Student: The target is a HEAT repeat domain-containing protein from Coriobacteriales: MADTDSSQVAGLVEELSGSSRRRRQEVAHKIALAAKSSPEAVAPHAAALIDALFRPEAQTRWEVLDALSSIAGYNPNLVADAFEGAEASLFDDGSATVRLAAFVFLCKLGSSSEERSDEVWPLLDEAIQCYHGDAEYRDMLAALLGLAQGGASAATKEALAARVRFDAESGSGYMKSFSAEILQAIG

The starting design is a 67-residue minibinder: SELQEAFAAKVLSLDPESRKYKRVKRFAENHGYIVGPTFSAPLAREVYLTFHRIFGEEAVRDFVAGD

The predicted pose of the binder on its target:
Amino acid sequence: MADTDSSQVAGLVEELSGSSRRRRQEVAHKIALAAKSSPEAVAPHAAALIDALFRPEAQTRWEVLDALSSIAGYNPNLVADAFEGAEASLFDDGSATVRLAAFVFLCKLGSSSEERSDEVWPLLDEAIQCYHGDAEYRDMLAALLGLAQGGASAATKEALAARVRFDAESGSGYMKSFSAEILQAIG
Amino acid sequence: SELQEAFAAKVLSLDPESRKYKRVKRFAENHGYIVGPTFSAPLAREVYLTFHRIFGEEAVRDFVAGD
């Protein structure tokens, strides 16, 4: 069943700017689910989603980043303007979930073209250095594998390889295995 | 080494509210170091060893040069 009716999505998106915190969180979650199943139905609302990256509640922000990630997989041109909000979310002091969602979004955006990879890489590199050893680092490495497998530039892929090489060669557990997979994907 | 001293000097010079300071502090704490209200020079030199080992010389040079 498609919950992809454009008028239903438009109504949900309108509520992202409403006054109720609980309702913003509820509709952000519904929008993220809709974007995962039918990104083309949510994509026309990318600008409103980008604006919602500045909402105060962490769940609204991570759900919106999840929706933007689904749209990035569908048509990255529509969400390229999310860069500023994603940067702020990447260094969010209060929520590891927001930080990881931003990292995933930036990896998806960077995997879409060489130019975008060059644009996002400095932020990804900063996050790698900052969050190495965090509990969420495993999921960050999974996102970096996607970047390595996509259309990122040779320079970005070479820089990524340098950042994970020690872990791939000398690490253990997930750190070693995911890092080795990344190196293998780069070639 | 000169690079180790440059890294330590950079860390000691960083504004505690800056993103670069927060980055190196979080890295240090994730790798078993206890950072007090501020870094000490001996601590910053030890953090260099771990940072250089994991990310390599170029990452250290970029850290020192940036900002």

Where do they meet?

Tutor: Mainly along the target's Glu126 to Asp134, flanked by Glu87, Phe91, Arg163 and Phe166. The binder's second helix forms salt bridges through Arg19 and Arg26, while its third supplies Phe51, Ile54 and Phe55 for packing. Every residue we discuss numbered above 67 is the target's; the others are the binder's. All structures and binding outcomes here are predictions, with no affinity measurements behind them.

Student: Each mutant is compared with the incumbent, the best design so far. Is Ala59→Val likely to harm binding?

Tutor: No, it is likely beneficial, and becomes the incumbent. Ala59, in the fourth helix, only grazes Arg163. Valine packs against both Arg163 and Gln129, probably filling spare room, and Arg23 gains a hydrogen bond to Gln129.

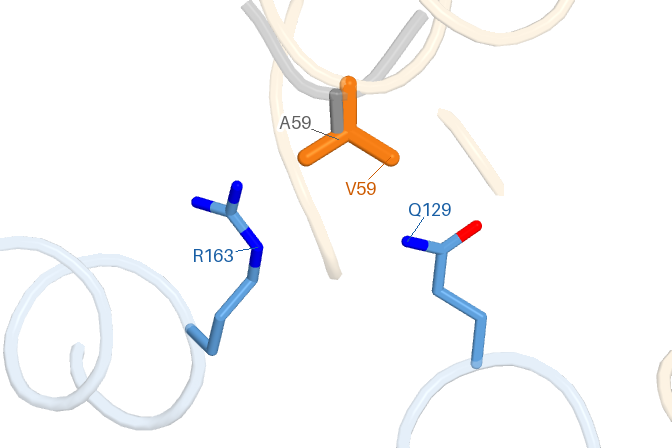
Ala59→Val beside Gln129 and Arg163, with the old side chain gray, the new one orange and target residues blue. Each close-up shows one of several predicted models, with close polar atoms joined by dashes; the text counts only contacts that most of the models share.

Student: Does Arg23→Tyr weaken or strengthen the association?

Tutor: It is predicted to weaken it. Tyrosine keeps this second-helix position against Glu126 and Cys130, but loses the packing and hydrogen bond with Gln129. It also removes a positive charge beside acidic Glu126.

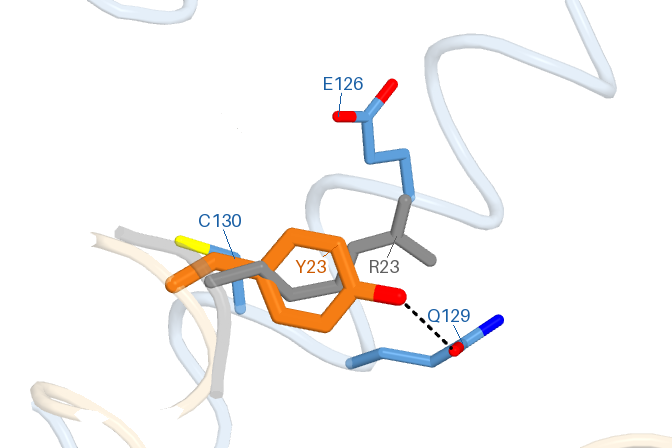
Arg23→Tyr with Glu126, Gln129 and Cys130.

Student: How would binding shift with Val59→Gly?

Tutor: It would likely weaken sharply, and no reliable bound arrangement emerges. Glycine has no side chain to lay against Gln129 and Arg163, and may loosen the helix.

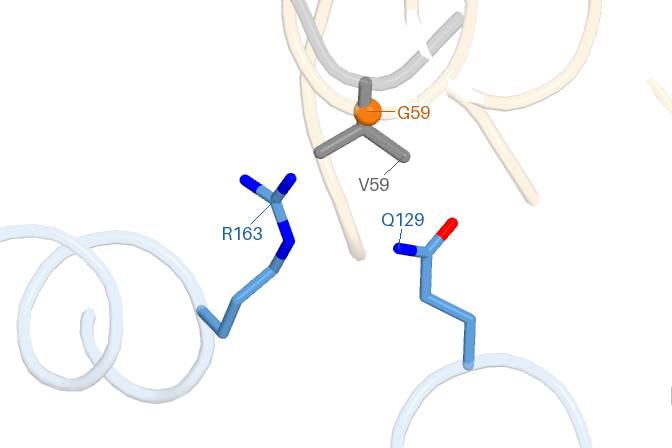
Val59→Gly with Gln129 and Arg163.

Student: Is Arg53→Tyr likely to be harmful?

Tutor: No, likely beneficial, so it is carried forward. Arg53, in the third helix, rests on Phe166, whereas tyrosine hardly reaches it. The contacts don't explain the gain.

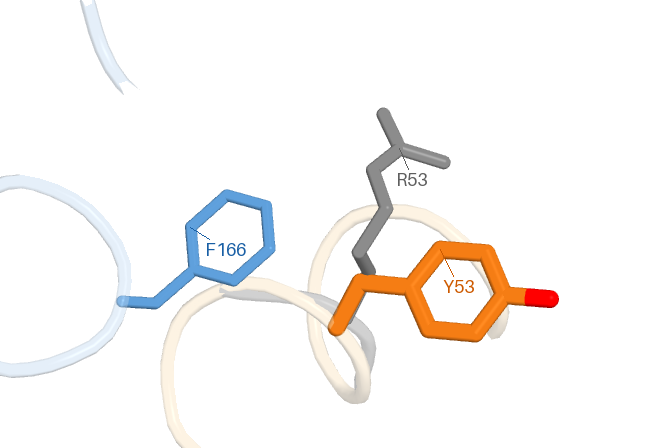
Arg53→Tyr beside Phe166.

Student: Does Leu49→Glu with Tyr53→Arg weaken or strengthen the association?

Tutor: It strengthens it in the prediction, giving a new incumbent. Arg53 returns to Phe166, while neither residue at 49 makes lasting target contact. Only Glu49 separates this design from the first mutant, so it appears helpful, perhaps by suiting an exposed spot on the third helix.

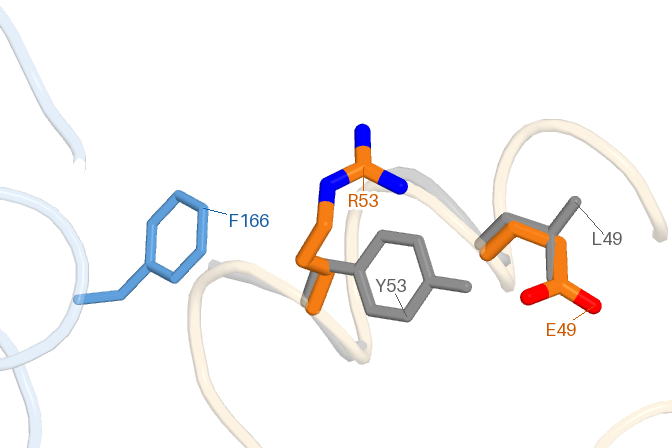
Tyr53→Arg and Leu49→Glu, with the target's Phe166.

Student: How would binding respond to Val59→Phe?

Tutor: It would probably weaken greatly, with the binder no longer placed convincingly. The ring may be too bulky for the space valine occupies by Gln129 and Arg163.

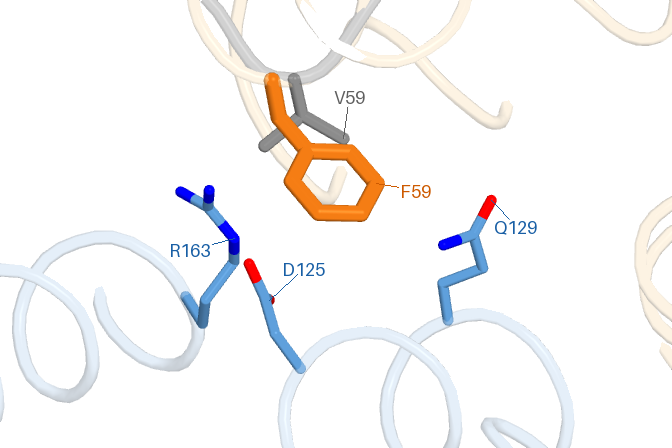
Val59→Phe with Asp125, Gln129 and Arg163.

Student: Is Phe51→Leu likely to hurt?

Tutor: Yes, likely very harmful. Phenylalanine lies against Gln129, and the shorter leucine finds no stable target contact. Arg23 also loses its hydrogen bond to Gln129, suggesting the ring helps organize this patch.

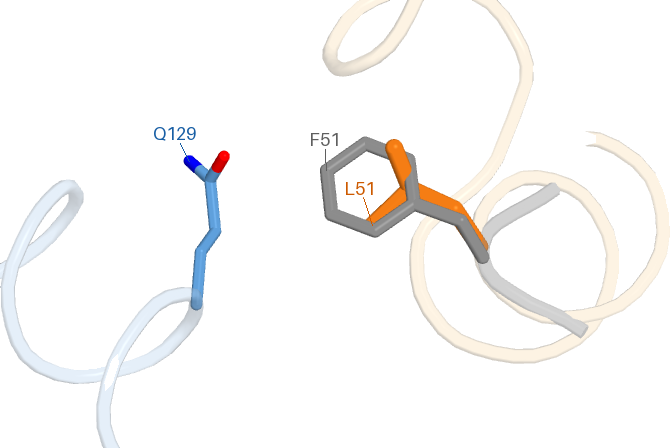
Phe51→Leu beside Gln129.

Student: Do Arg19→Pro and Ile54→His together weaken or strengthen the association?

Tutor: They are expected to weaken it severely, leaving no trustworthy model of the complex. Arg19 normally pairs with Glu87 and Glu126 and leans on Phe91; proline removes the charge and may distort the helix. Histidine puts a polar ring where Ile54 meets His132 and Phe166. Either could be responsible.

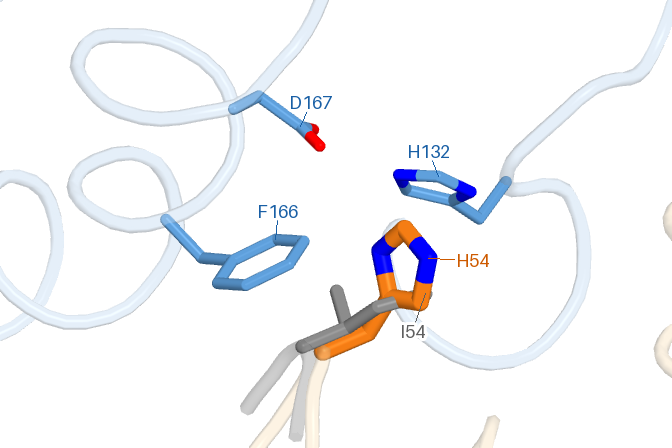
Ile54→His with His132, Phe166 and Asp167.

Student: How would Arg23→Lys shift binding?

Tutor: It would likely weaken. Lysine keeps the charge, the Gln129 hydrogen bond and the Cys130 contact, but loses the packing and salt bridge that arginine makes with Glu126 in this incumbent. Arginine's broad tip probably spans these partners better.

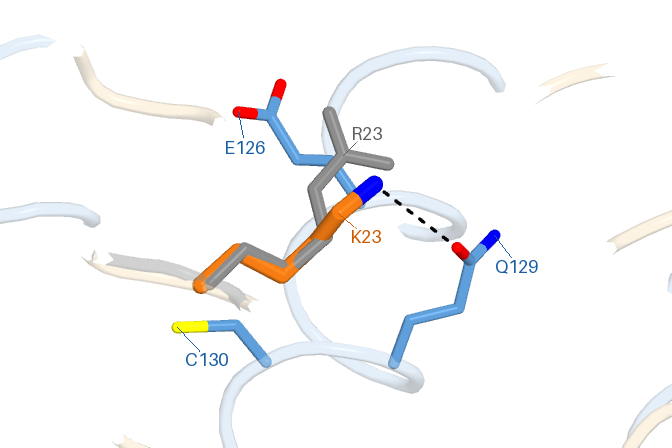
Arg23→Lys with Glu126, Gln129 and Cys130.

Student: Is Phe51→Arg with Phe55→Trp likely to be harmful?

Tutor: Yes, likely harmful. Arg51 replaces packing on Gln129 with a hydrogen bond. Trp55 keeps phenylalanine's contacts with Ile128, Gln129 and His132, and adds packing on Arg163 and a hydrogen bond to its backbone. Meanwhile, Arg23 loses its bond to Gln129. Neither mutation can be blamed alone.

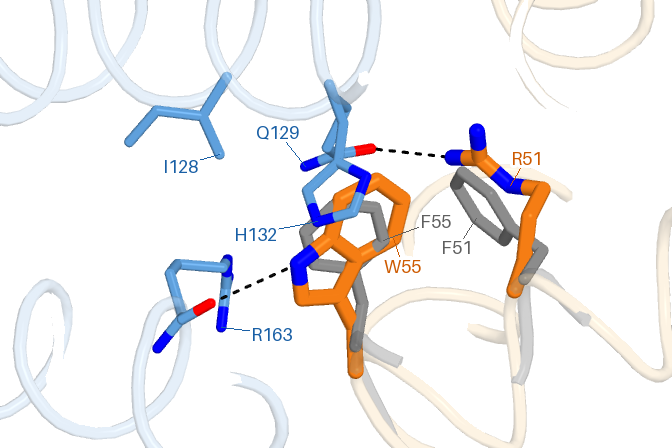
Phe55→Trp and Phe51→Arg with Ile128, Gln129, His132 and Arg163.

Student: Does Ile34→Lys with Phe51→Tyr weaken or strengthen the association?

Tutor: It is predicted to strengthen it, and both mutations join the incumbent. Tyrosine preserves the ring's packing on Gln129 and adds a hydrogen bond to it. Position 34, in a loop, has no persistent target contact before or after. Tyr51 offers the visible explanation, but Lys34 may contribute too.

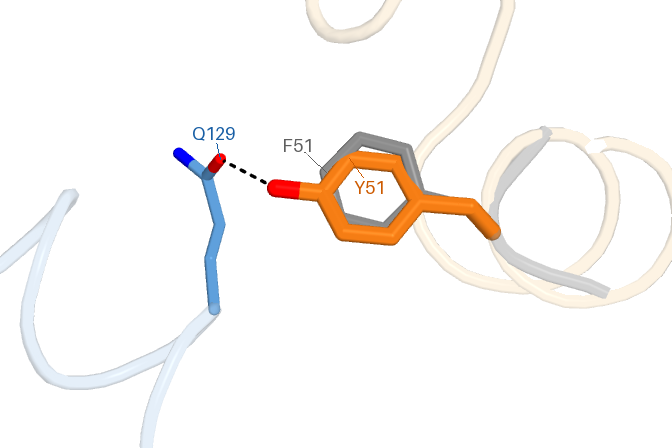
Phe51→Tyr beside Gln129.

Student: What would Arg23→Glu do to binding?

Tutor: It would probably weaken it a great deal. Glutamate still touches Glu126 and Cys130, but lets go of Gln129 and brings a negative charge close to Glu126, which presumably repels it.

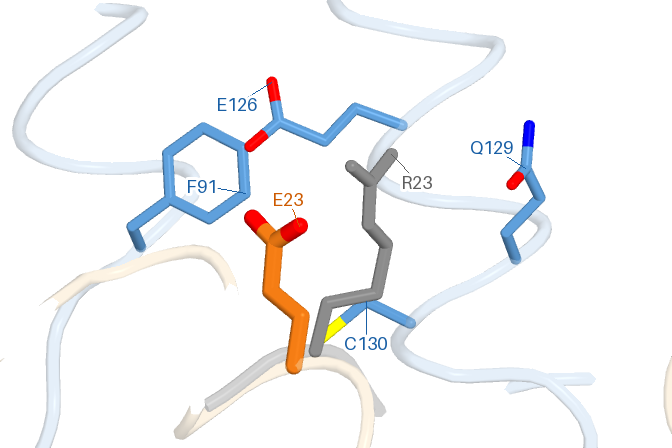
Arg23→Glu with Phe91, Glu126, Gln129 and Cys130.

Student: Is Arg53→Gln with Val59→His likely to be harmful?

Tutor: Yes, likely very harmful. Gln53 still meets Phe166. His59 retains valine's packing and adds hydrogen bonds to Asp125, Gln129 and Arg163, though Arg26 slips off Cys130. These contacts don't account for so large a drop. Histidine may be too big or polar here, but its effect isn't isolated.

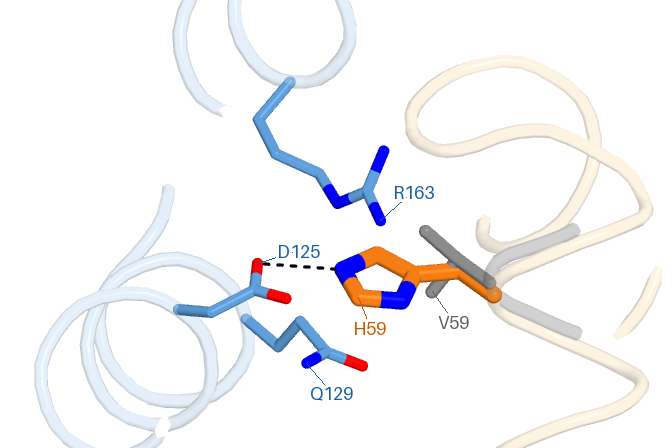
Val59→His with Asp125, Gln129 and Arg163.

Student: Does Arg23→Tyr with His31→Gln weaken or strengthen the association?

Tutor: It weakens it substantially in the prediction. Tyr23 again misses Gln129. His31 packs against and hydrogen-bonds to the target's His132, which glutamine merely brushes. Phe27, Tyr51 and Phe55 also lose packing. Tyr23 alone cost less in an earlier incumbent, so Gln31 may add to the damage.

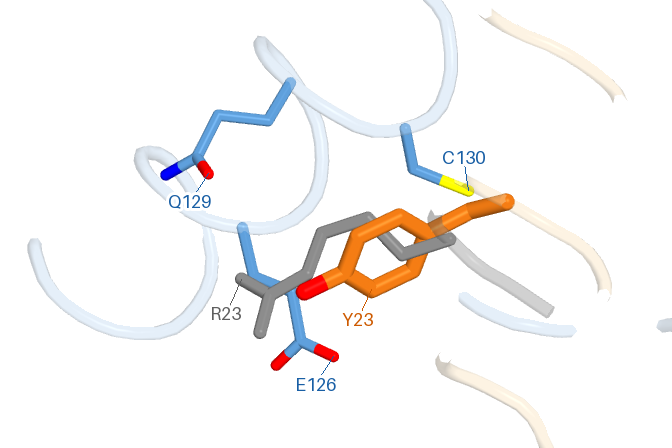
Arg23→Tyr with Glu126, Gln129 and Cys130.

Student: How would binding shift with Phe55→Tyr?

Tutor: It would likely weaken. Tyrosine keeps Gln129 and reaches Arg163, but leaves Ile128 and His132. Phe27 and Ile54 lose His132 too, so accommodating the hydroxyl may displace neighboring side chains.

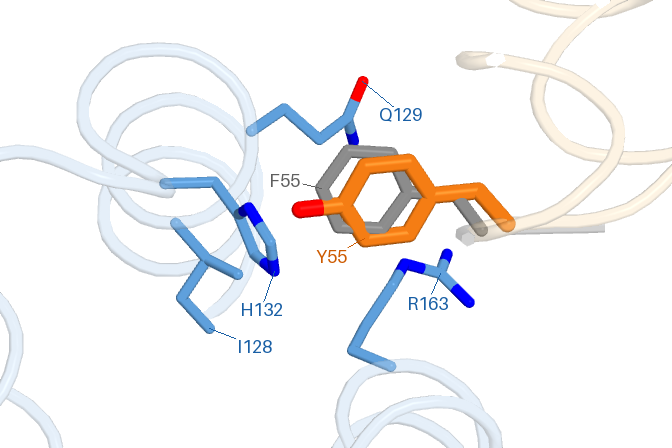
Phe55→Tyr with Ile128, Gln129, His132 and Arg163.

Student: Is Phe55→Met likely to be harmful?

Tutor: Yes, likely harmful. Methionine touches Ile128, Gln129 and His132 just as phenylalanine does, so the contacts leave this unexplained. A rigid ring may fill the space better than a flexible chain.

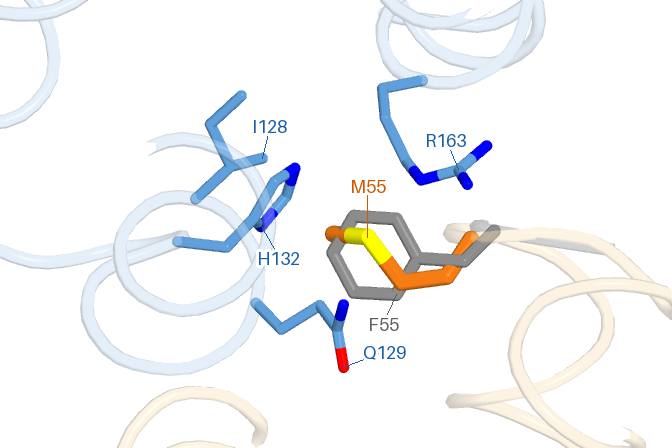
Phe55→Met with Ile128, Gln129, His132 and Arg163.

Student: Which design is best overall?

Tutor: The one carrying Ile34→Lys, Leu49→Glu, Phe51→Tyr and Ala59→Val. It is predicted to bind far better than the start, with a confidently modelled interface: SELQEAFAAKVLSLDPESRKYKRVKRFAENHGYKVGPTFSAPLAREVYETYHRIFGEEVVRDFVAGD

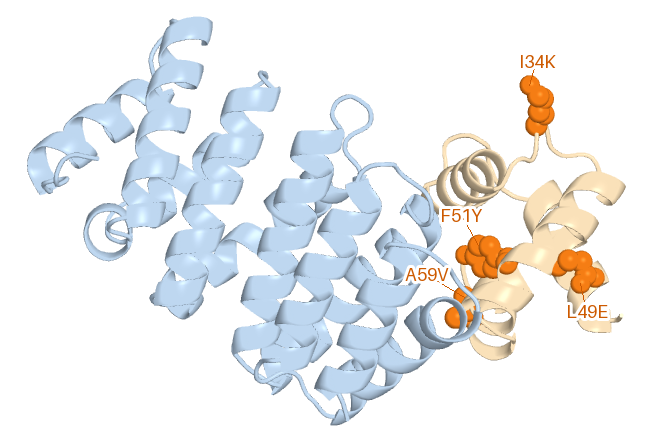
The final complex, with the target pale blue, the binder pale orange and side chains differing from the start as orange spheres.

Student: What does this target want from a binder?

Tutor: The predictions favor close packing around Gln129: arginine at 23 reaching from Glu126 to Gln129, an aromatic ring at 51, plain phenylalanine at 55, and compact, nonpolar valine at 59. The best design has tyrosine at 51, plus charged Lys34 and Glu49 away from the contact surface.

It also keeps Arg19, Lys22 and Arg26 paired with the target's acidic residues, Phe27, Asn30, His31 and Ile54 around His132, and Arg53 on Phe166, though these positions are less well explored.

The predictions argue against replacing Arg23, above all with an acid, dropping the ring at 51, altering Phe55, or putting glycine or a bulky ring at 59. Extra hydrogen bonds alone are no assurance of better predicted binding.